User: A valine on one strand of the chemotaxis protein CheW stands out at this site, with a minibinder both packing against it and hydrogen bonding to its backbone.

The target is CheW: MSETAQYLTLGLDGETFGISIRNVREILDMKPISRLPHAPHFLLGMIDVRGSGYPIVDLRLKLDLPSVPATEATRIIILDVPVGNRLVGVGFVADCVFEVTDIDESTVEPVPEVGGRWTSDYISGIGRKGDRFVVLFDLAKLMAHTRLPVATDHGGHAPAAA

The starting binder is: MRRPKYSARELDRAVRRVVRENPEYEAESEPLPHGRRLWRIRRPASGIQMFINLGDGGEAVIRVQGPERARREIVRKLERALGRRIEPYLLR

Folding the sequences together gives this model.
């Protein structure tokens, strides 16, 4: 009956955000990122994960927050992000990653129109876990107007695309 | 480059064994787009959870969260059910 959904929680600028676990492929420690020329400022570059290249987005910069140096807590979260009619693999840099938590979606509140720090352009709503608020990303909206490099497979042979 | 591969059937069998042998655990699974699959094993009273994400190429990413002792226990139980070692990512 109750529609409880699972979200990976993460930290950005002292706030707690949530991403549906359905979109989370993998969580990585920070790695060297290969820069891309002429990329938008929030697109840090590419990393290789087991022969697949992923574009890496700095969530702080994407949300117009100040950039900060990476720490031991900094993580890359590899996601399947809806872009048009397809899912695109992309990595997000977050200040830290917490736990997966259950959010009762019936209690999710809309983003305040006035006085709020966050906008509905990137946020599907404000969830609760105990005494804490969790700002829930709308991944499709977050990436709606972003052009990303297509991930490539460099496994030593030219792949036969189907 | 070299990664252990799993089938959905062997992971499902292992997860079902863990739950059968440990009634305090609950498990569920669901298909994901592009031939992937997600399992979730949890013990609600303790907050321990394990997530198994199987990719379409047979590689699995396993995440575990909860108290450290409980994380080690669920990992051992899954390893016994699979008959081999795993390398989970440990969440807090």
């Amino acid at each position: 009956m109750s529609e409880t959904a699972q979200y990976l929680t993460l930290g950005l600028d002292g706030e707690t955000f949530g991403i549906s676990i359905r979109n989370v492929r993998e969580i990585l420690d920070m790695k060297p990122i290969s820069r891309l020329p002429h990329a938008p400022h929030f697109l840090l570059g590419m990393i290789d994960v087991r022969g697949s290249g992923y574009p890496i987005v700095d969530l702080r910069l994407k949300l117009d927050l100040p950039s900060v140096p990476a720490t031991e807590a900094t993580r890359i979260i590899i996601l399947d992000v809806p872009v048009g009619n397809r899912l695109v693999g992309v990595g997000f840099v977050a200040d830290c990653v917490f736990e997966v938590t259950d959010i009762d979606e019936s209690t999710v509140e809309p983003v305040p129109e006035v006085g709020g720090r966050w906008t509905s352009d990137y946020i599907s709503g404000i969830g609760r876990k105990g005494d804490r608020f969790v700002v829930l990303f709308d991944l499709a909206k977050l990436m709606a107007h972003t052009r990303l490099p297509v991930a490539t497979d460099h496994g030593g042979h030219a792949p036969a695309a189907a | 480059m070299r990664r252990p591969k799993y089938s959905a059937r062997e992971l499902d069998r292992a997860v079902r064994r863990v739950v059968r042998e440990n009634p305090e655990y609950e498990a569920e699974s669901e298909p994901l787009p592009h031939g992937r699959r997600l399992w979730r094993i949890r013990r609600p009273a303790s907050g321990i959870q394990m997530f198994i994400n199987l990719g379409d190429g047979g590689e699995a990413v396993i995440r575990v969260q909860g108290p450290e002792r409980a994380r080690r226990e669920i990992v051992r139980k899954l390893e016994r059910a699979l008959g081999r070692r795993i390398e989970p990512y440990l969440l807090r």

How do they fit together?

Advisor: That valine is target Val100, covered by binder Phe51, Gln65 and Leu91. Elsewhere, salt bridges reach target Arg22, Arg50, Asp80 and Asp102. All structures and binding outcomes here are computed predictions, not measurements.

User: What happens with binder glycine 57 to aspartate plus valine 61 to leucine?

Advisor: Predicted binding is improved, and this variant becomes the parent. Loop residue Gly57 has no stable contact, whereas Asp57 forms a salt bridge with target Arg25. On strand 4, Leu61 rests against target Val24 and Arg25, where the valine meets Glu26. The pose also shifts, adding hydrogen bonds from binder Asn53 and Arg63 to the target backbone at Ile21 and Phe98, respectively. Neither mutation can be credited alone.

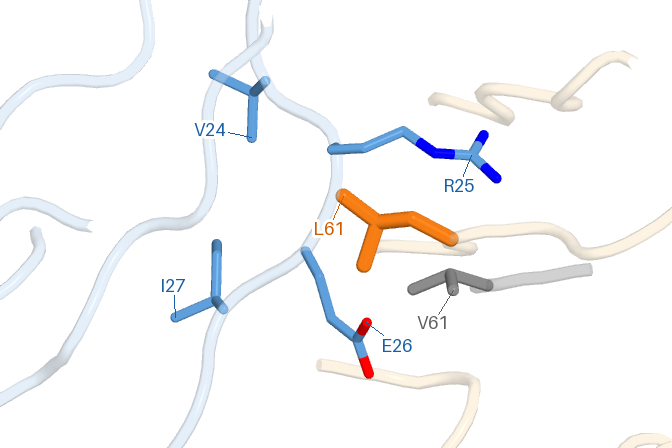
Valine 61 to leucine near target Val24, Arg25 and Glu26, with the old side chain gray, the new one orange and target residues blue. Dashes in these pictures mark polar contacts in a single prediction; the text counts only contacts that most of the models share.

User: And binder arginine 36 to lysine?

Advisor: It ranks far worse. Arg36, on strand 2, pairs with target Asp80 and hydrogen bonds to the backbone of target Arg22. Lysine keeps the charge but yields no reliable binding pose, perhaps because its amine cannot reproduce the reach and geometry of arginine's guanidinium group.

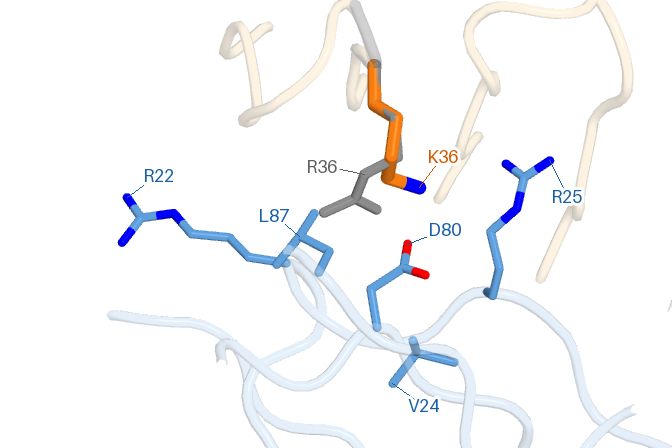
Arginine 36 to lysine, overlaid on the parent's pose, near target Arg22 and Asp80.

User: What about isoleucine 48 to arginine, on the binder's third strand?

Advisor: This is expected to reduce affinity greatly, and the binder's placement becomes uncertain. Ile48 makes no lasting contact with CheW, so the contacts don't explain the loss.

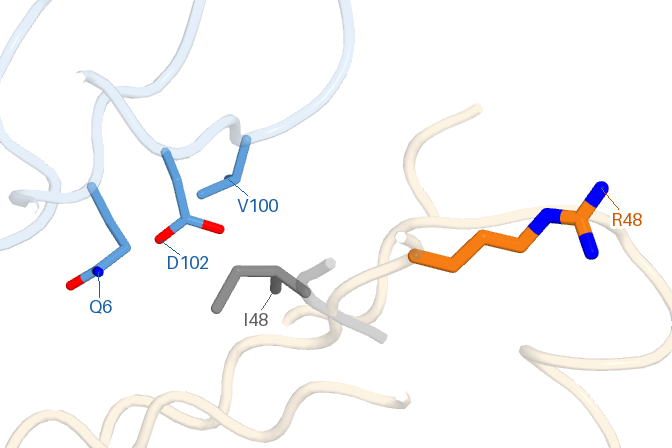
Isoleucine 48 to arginine, overlaid on the parent's pose, near target Gln6, Val100 and Asp102.

User: Suppose the binder combines histidine 34 to glutamate with arginine 36 to glutamine?

Advisor: Predicted binding is sharply reduced, with no trustworthy pose. In the parent, loop residue His34 leans on target Leu87 while Arg36 pairs with target Asp80. Adding an acid and removing a positive charge near that aspartate may be unfavorable, but the two effects can't be separated.

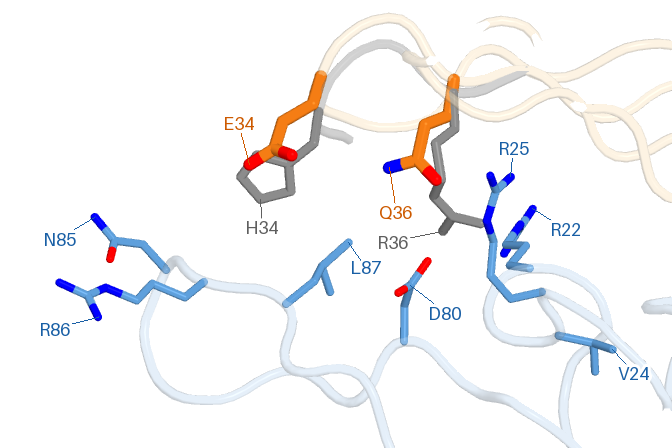
Histidine 34 to glutamate and arginine 36 to glutamine, overlaid on the parent's pose, near target Asp80 and Leu87.

User: How does binder arginine 63 to asparagine fare?

Advisor: It ranks worse. From strand 4, Arg63 lies against target Leu8 and Ile27 and hydrogen bonds to the Phe98 backbone. Asparagine only grazes target Val100, and binder Arg92 loses its salt bridge to target Asp29. A short polar side chain probably covers this hydrophobic patch poorly.

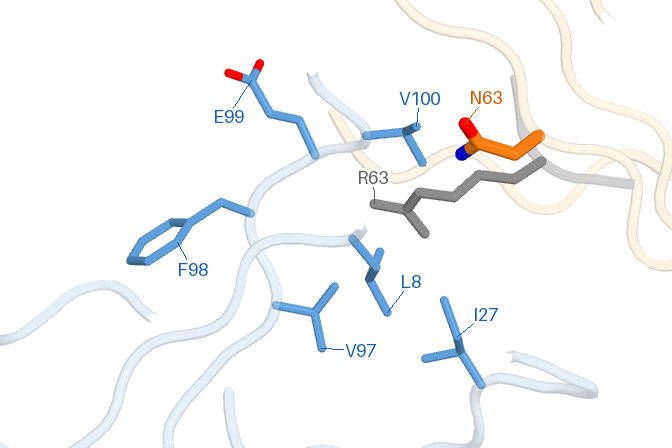
Arginine 63 to asparagine among target Leu8, Ile27, Phe98 and Val100.

User: And binder arginine 40 to serine?

Advisor: The mutation is predicted to impair binding. On strand 2, Arg40 packs against target Gln6, while serine hydrogen bonds to it. Binder Glu59 gains packing with target Arg50, but these contacts apparently don't make up for losing the long, positive side chain.

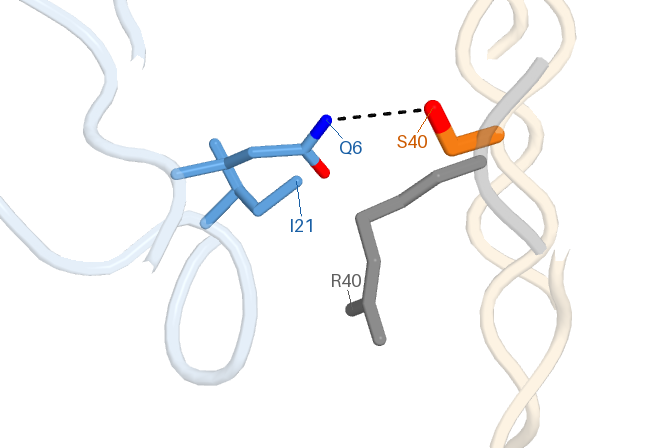
Arginine 40 to serine beside target Gln6 and Ile21.

User: What does binder leucine 54 to glutamate do?

Advisor: A large drop in affinity is expected. Leu54, on strand 3, has no consistent target contact, yet the variant cannot be placed with confidence. A charge here might disturb the binder's own fold, though the contacts can't show that.

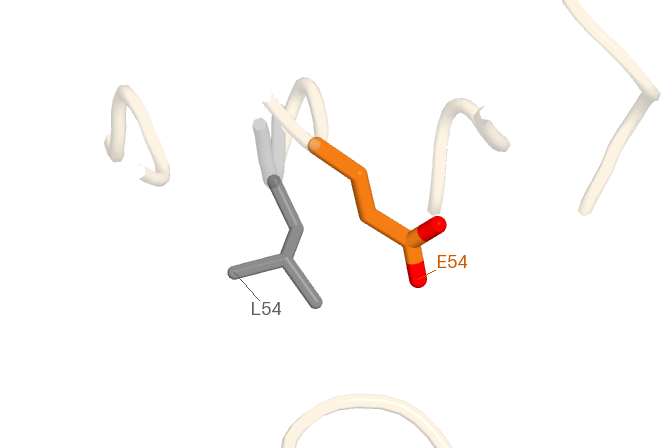
Leucine 54 to glutamate, with no target residue close enough to draw.

User: What about binder arginine 36 to tyrosine?

Advisor: This variant ranks far worse and has no dependable pose. Tyrosine cannot replace the salt bridge to target Asp80, and its rigid ring may fit badly here.

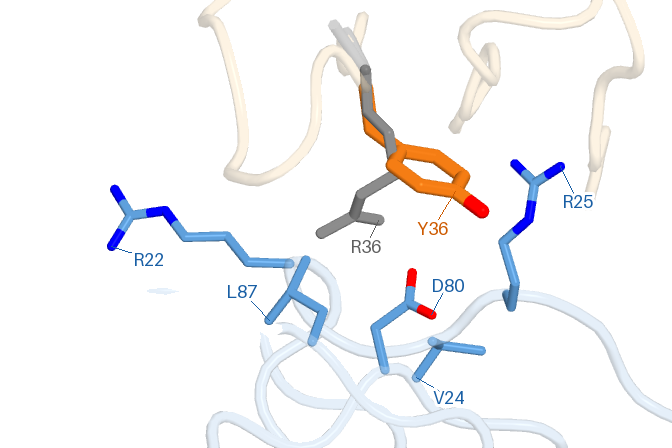
Arginine 36 to tyrosine, overlaid on the parent's pose, near target Arg22, Asp80 and Leu87.

User: And arginine 36 to serine?

Advisor: Predicted binding is greatly reduced, and no clear binding mode emerges. Serine is probably too short to reach arginine's target partners, Arg22 and Asp80, or to offer much packing instead.

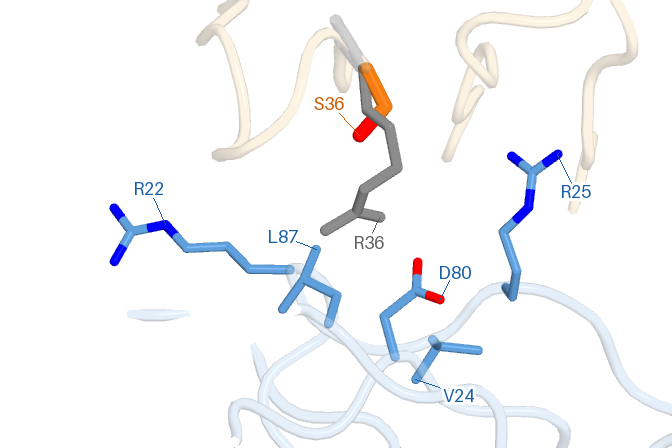
Arginine 36 to serine, overlaid on the parent's pose, near target Arg22 and Asp80.

User: Arginine 36 to histidine?

Advisor: It is predicted to impair binding severely, leaving the complex's arrangement in doubt. Histidine is polar and mostly uncharged at neutral pH, so it likely gives up the pairing with target Asp80 without a useful substitute.

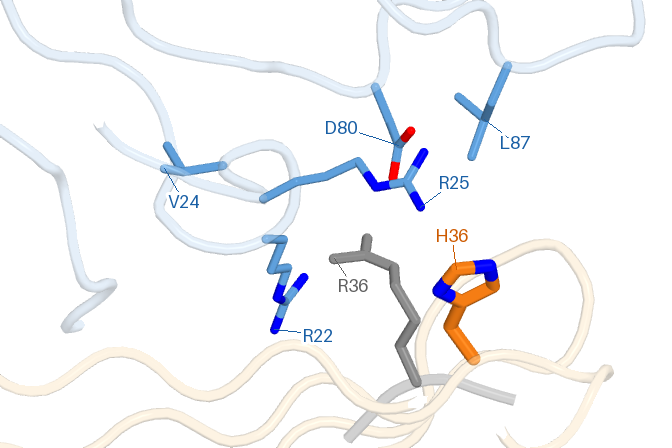
Arginine 36 to histidine beside target Arg22, Asp80 and Leu87.

User: Arginine 36 to leucine?

Advisor: That is expected to enhance affinity, and the variant becomes the parent. Leu36 trades arginine's polar contacts for packing against target Leu87. Nearby, binder Pro33 and His34 gain contact with target Pro82, and His34 with target Asn85. Binder Arg40, Arg63 and Arg92 lose their respective contacts with target Gln6, Phe98 and Asp29. The Asp80 salt bridge thus seems dispensable if an aliphatic side chain fits against Leu87, which lysine, tyrosine, serine and histidine may not manage.

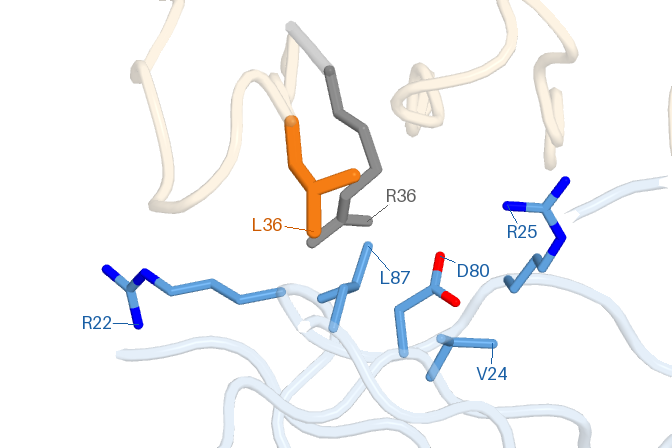
Arginine 36 to leucine beside target Val24, Asp80 and Leu87.

User: What about binder phenylalanine 51 to tryptophan together with leucine 91 to lysine?

Advisor: The pair ranks far worse, with no credible pose. In the parent, Phe51 on strand 3 covers target Ile21 and Val100, and Leu91 on strand 5 touches target Glu99. Tryptophan may be too bulky, or lysine may pack poorly despite the nearby acid. Either or both could be responsible.

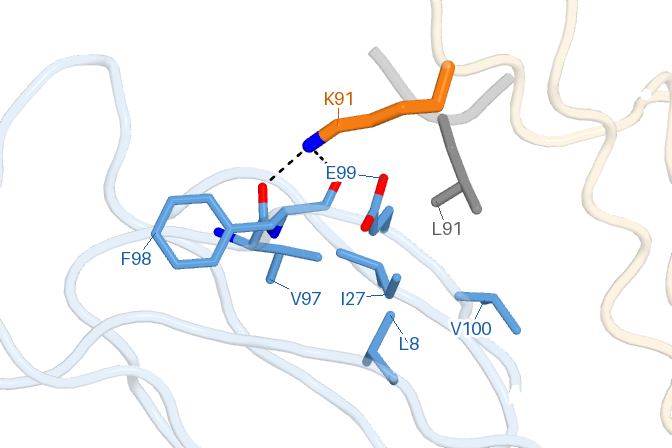
Leucine 91 to lysine near target Ile27, Glu99 and Val100.

User: And binder arginine 63 to leucine?

Advisor: Predicted binding is greatly improved, so this mutation joins the parent. In the Leu36 background, Arg63 only brushes target Ile21, Val24, Ile27 and Val100, whereas leucine packs against Val100. Binder Gln49 gains a hydrogen bond to that valine's backbone, and binder Arg40 engages target Gln6 and Asp102, although some packing with target Ile21, Arg22 and Pro82 is lost. Together with the asparagine result, this suggests the patch prefers a nonpolar partner.

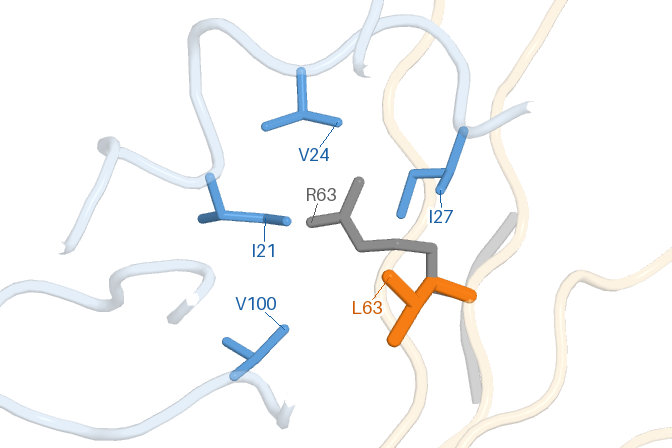
Arginine 63 to leucine among target Ile21, Val24, Ile27 and Val100.

User: How about binder arginine 40 to aspartate?

Advisor: It ranks worse. Aspartate loses the salt bridge to target Asp102, which may now repel it, and scarcely reaches target Gln6. Binder Arg42 pairs with Asp102 instead, but binder Gln49 loses its bond to target Val100, and Gln65 its packing with target Glu99.

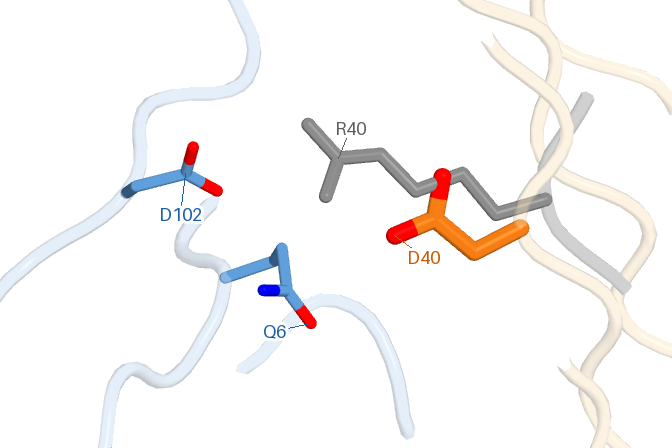
Arginine 40 to aspartate beside target Gln6 and Asp102.

User: And binder phenylalanine 51 to arginine?

Advisor: This is expected to reduce affinity substantially. Arginine still packs against target Gln6 and Val100, adding a hydrogen bond to Gln6 and a salt bridge to Asp102. However, it gives up the ring's contact with target Ile21, and binder Leu63 switches from Val100 to Ile21. The new polar contacts seem a poor trade for phenylalanine's hydrophobic fit.

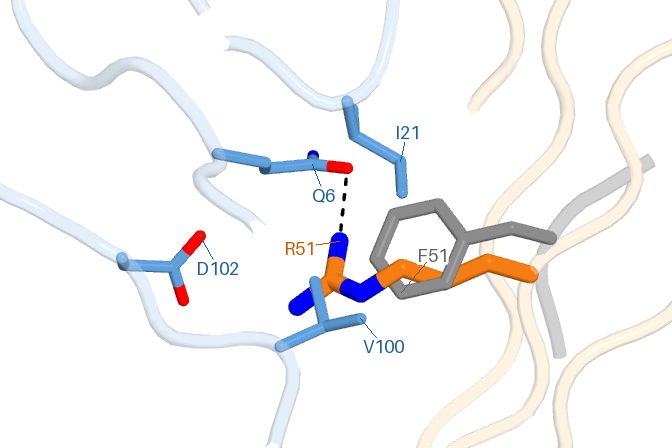
Phenylalanine 51 to arginine among target Gln6, Ile21, Val100 and Asp102.

User: Which design ranks best overall?

Advisor: The one carrying glycine 57 to aspartate, valine 61 to leucine, arginine 36 to leucine and arginine 63 to leucine. It ranks far better than the start, and its interface is predicted with confidence.

Its sequence is: MRRPKYSARELDRAVRRVVRENPEYEAESEPLPHGLRLWRIRRPASGIQMFINLGDDGEALILVQGPERARREIVRKLERALGRRIEPYLLR

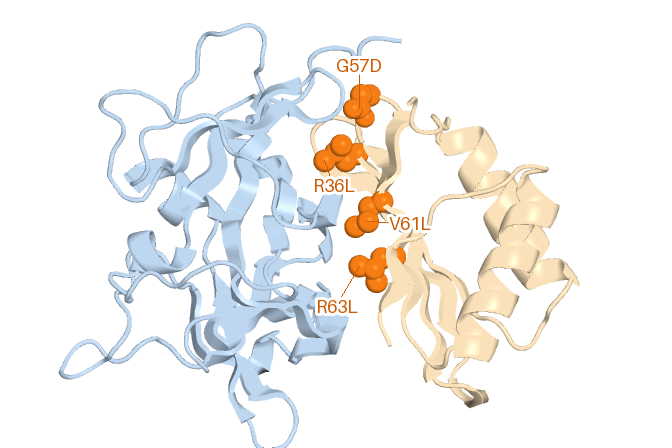
The final complex, with the target pale blue, the binder pale orange and side chains that differ from the start as orange spheres.

User: So what does CheW want from a binder?

Advisor: The predictions favor a nonpolar center, with binder Phe51 over target Ile21 and Val100, and Leu63 against Val100. Binder Gln49, Asn53 and Gln65 add hydrogen bonds to the target backbone, while Leu36 and His34 cover target Leu87. Binder Leu61 meets target Val24 and Arg25, but it is favored only as a pair with Asp57, whose salt bridge is absent from the final model.

Around that center, the modelled charges are largely complementary: binder Arg40 with target Asp102, Glu30 with Arg22, and Glu59 with Arg50.

The predictions disfavor arginine at binder position 51, asparagine at 63, serine or aspartate at 40, and the polar or aromatic replacements tried at 36. They also favor keeping Ile48 and Leu54, where the charged substitutions rank far worse even though neither residue steadily touches the target.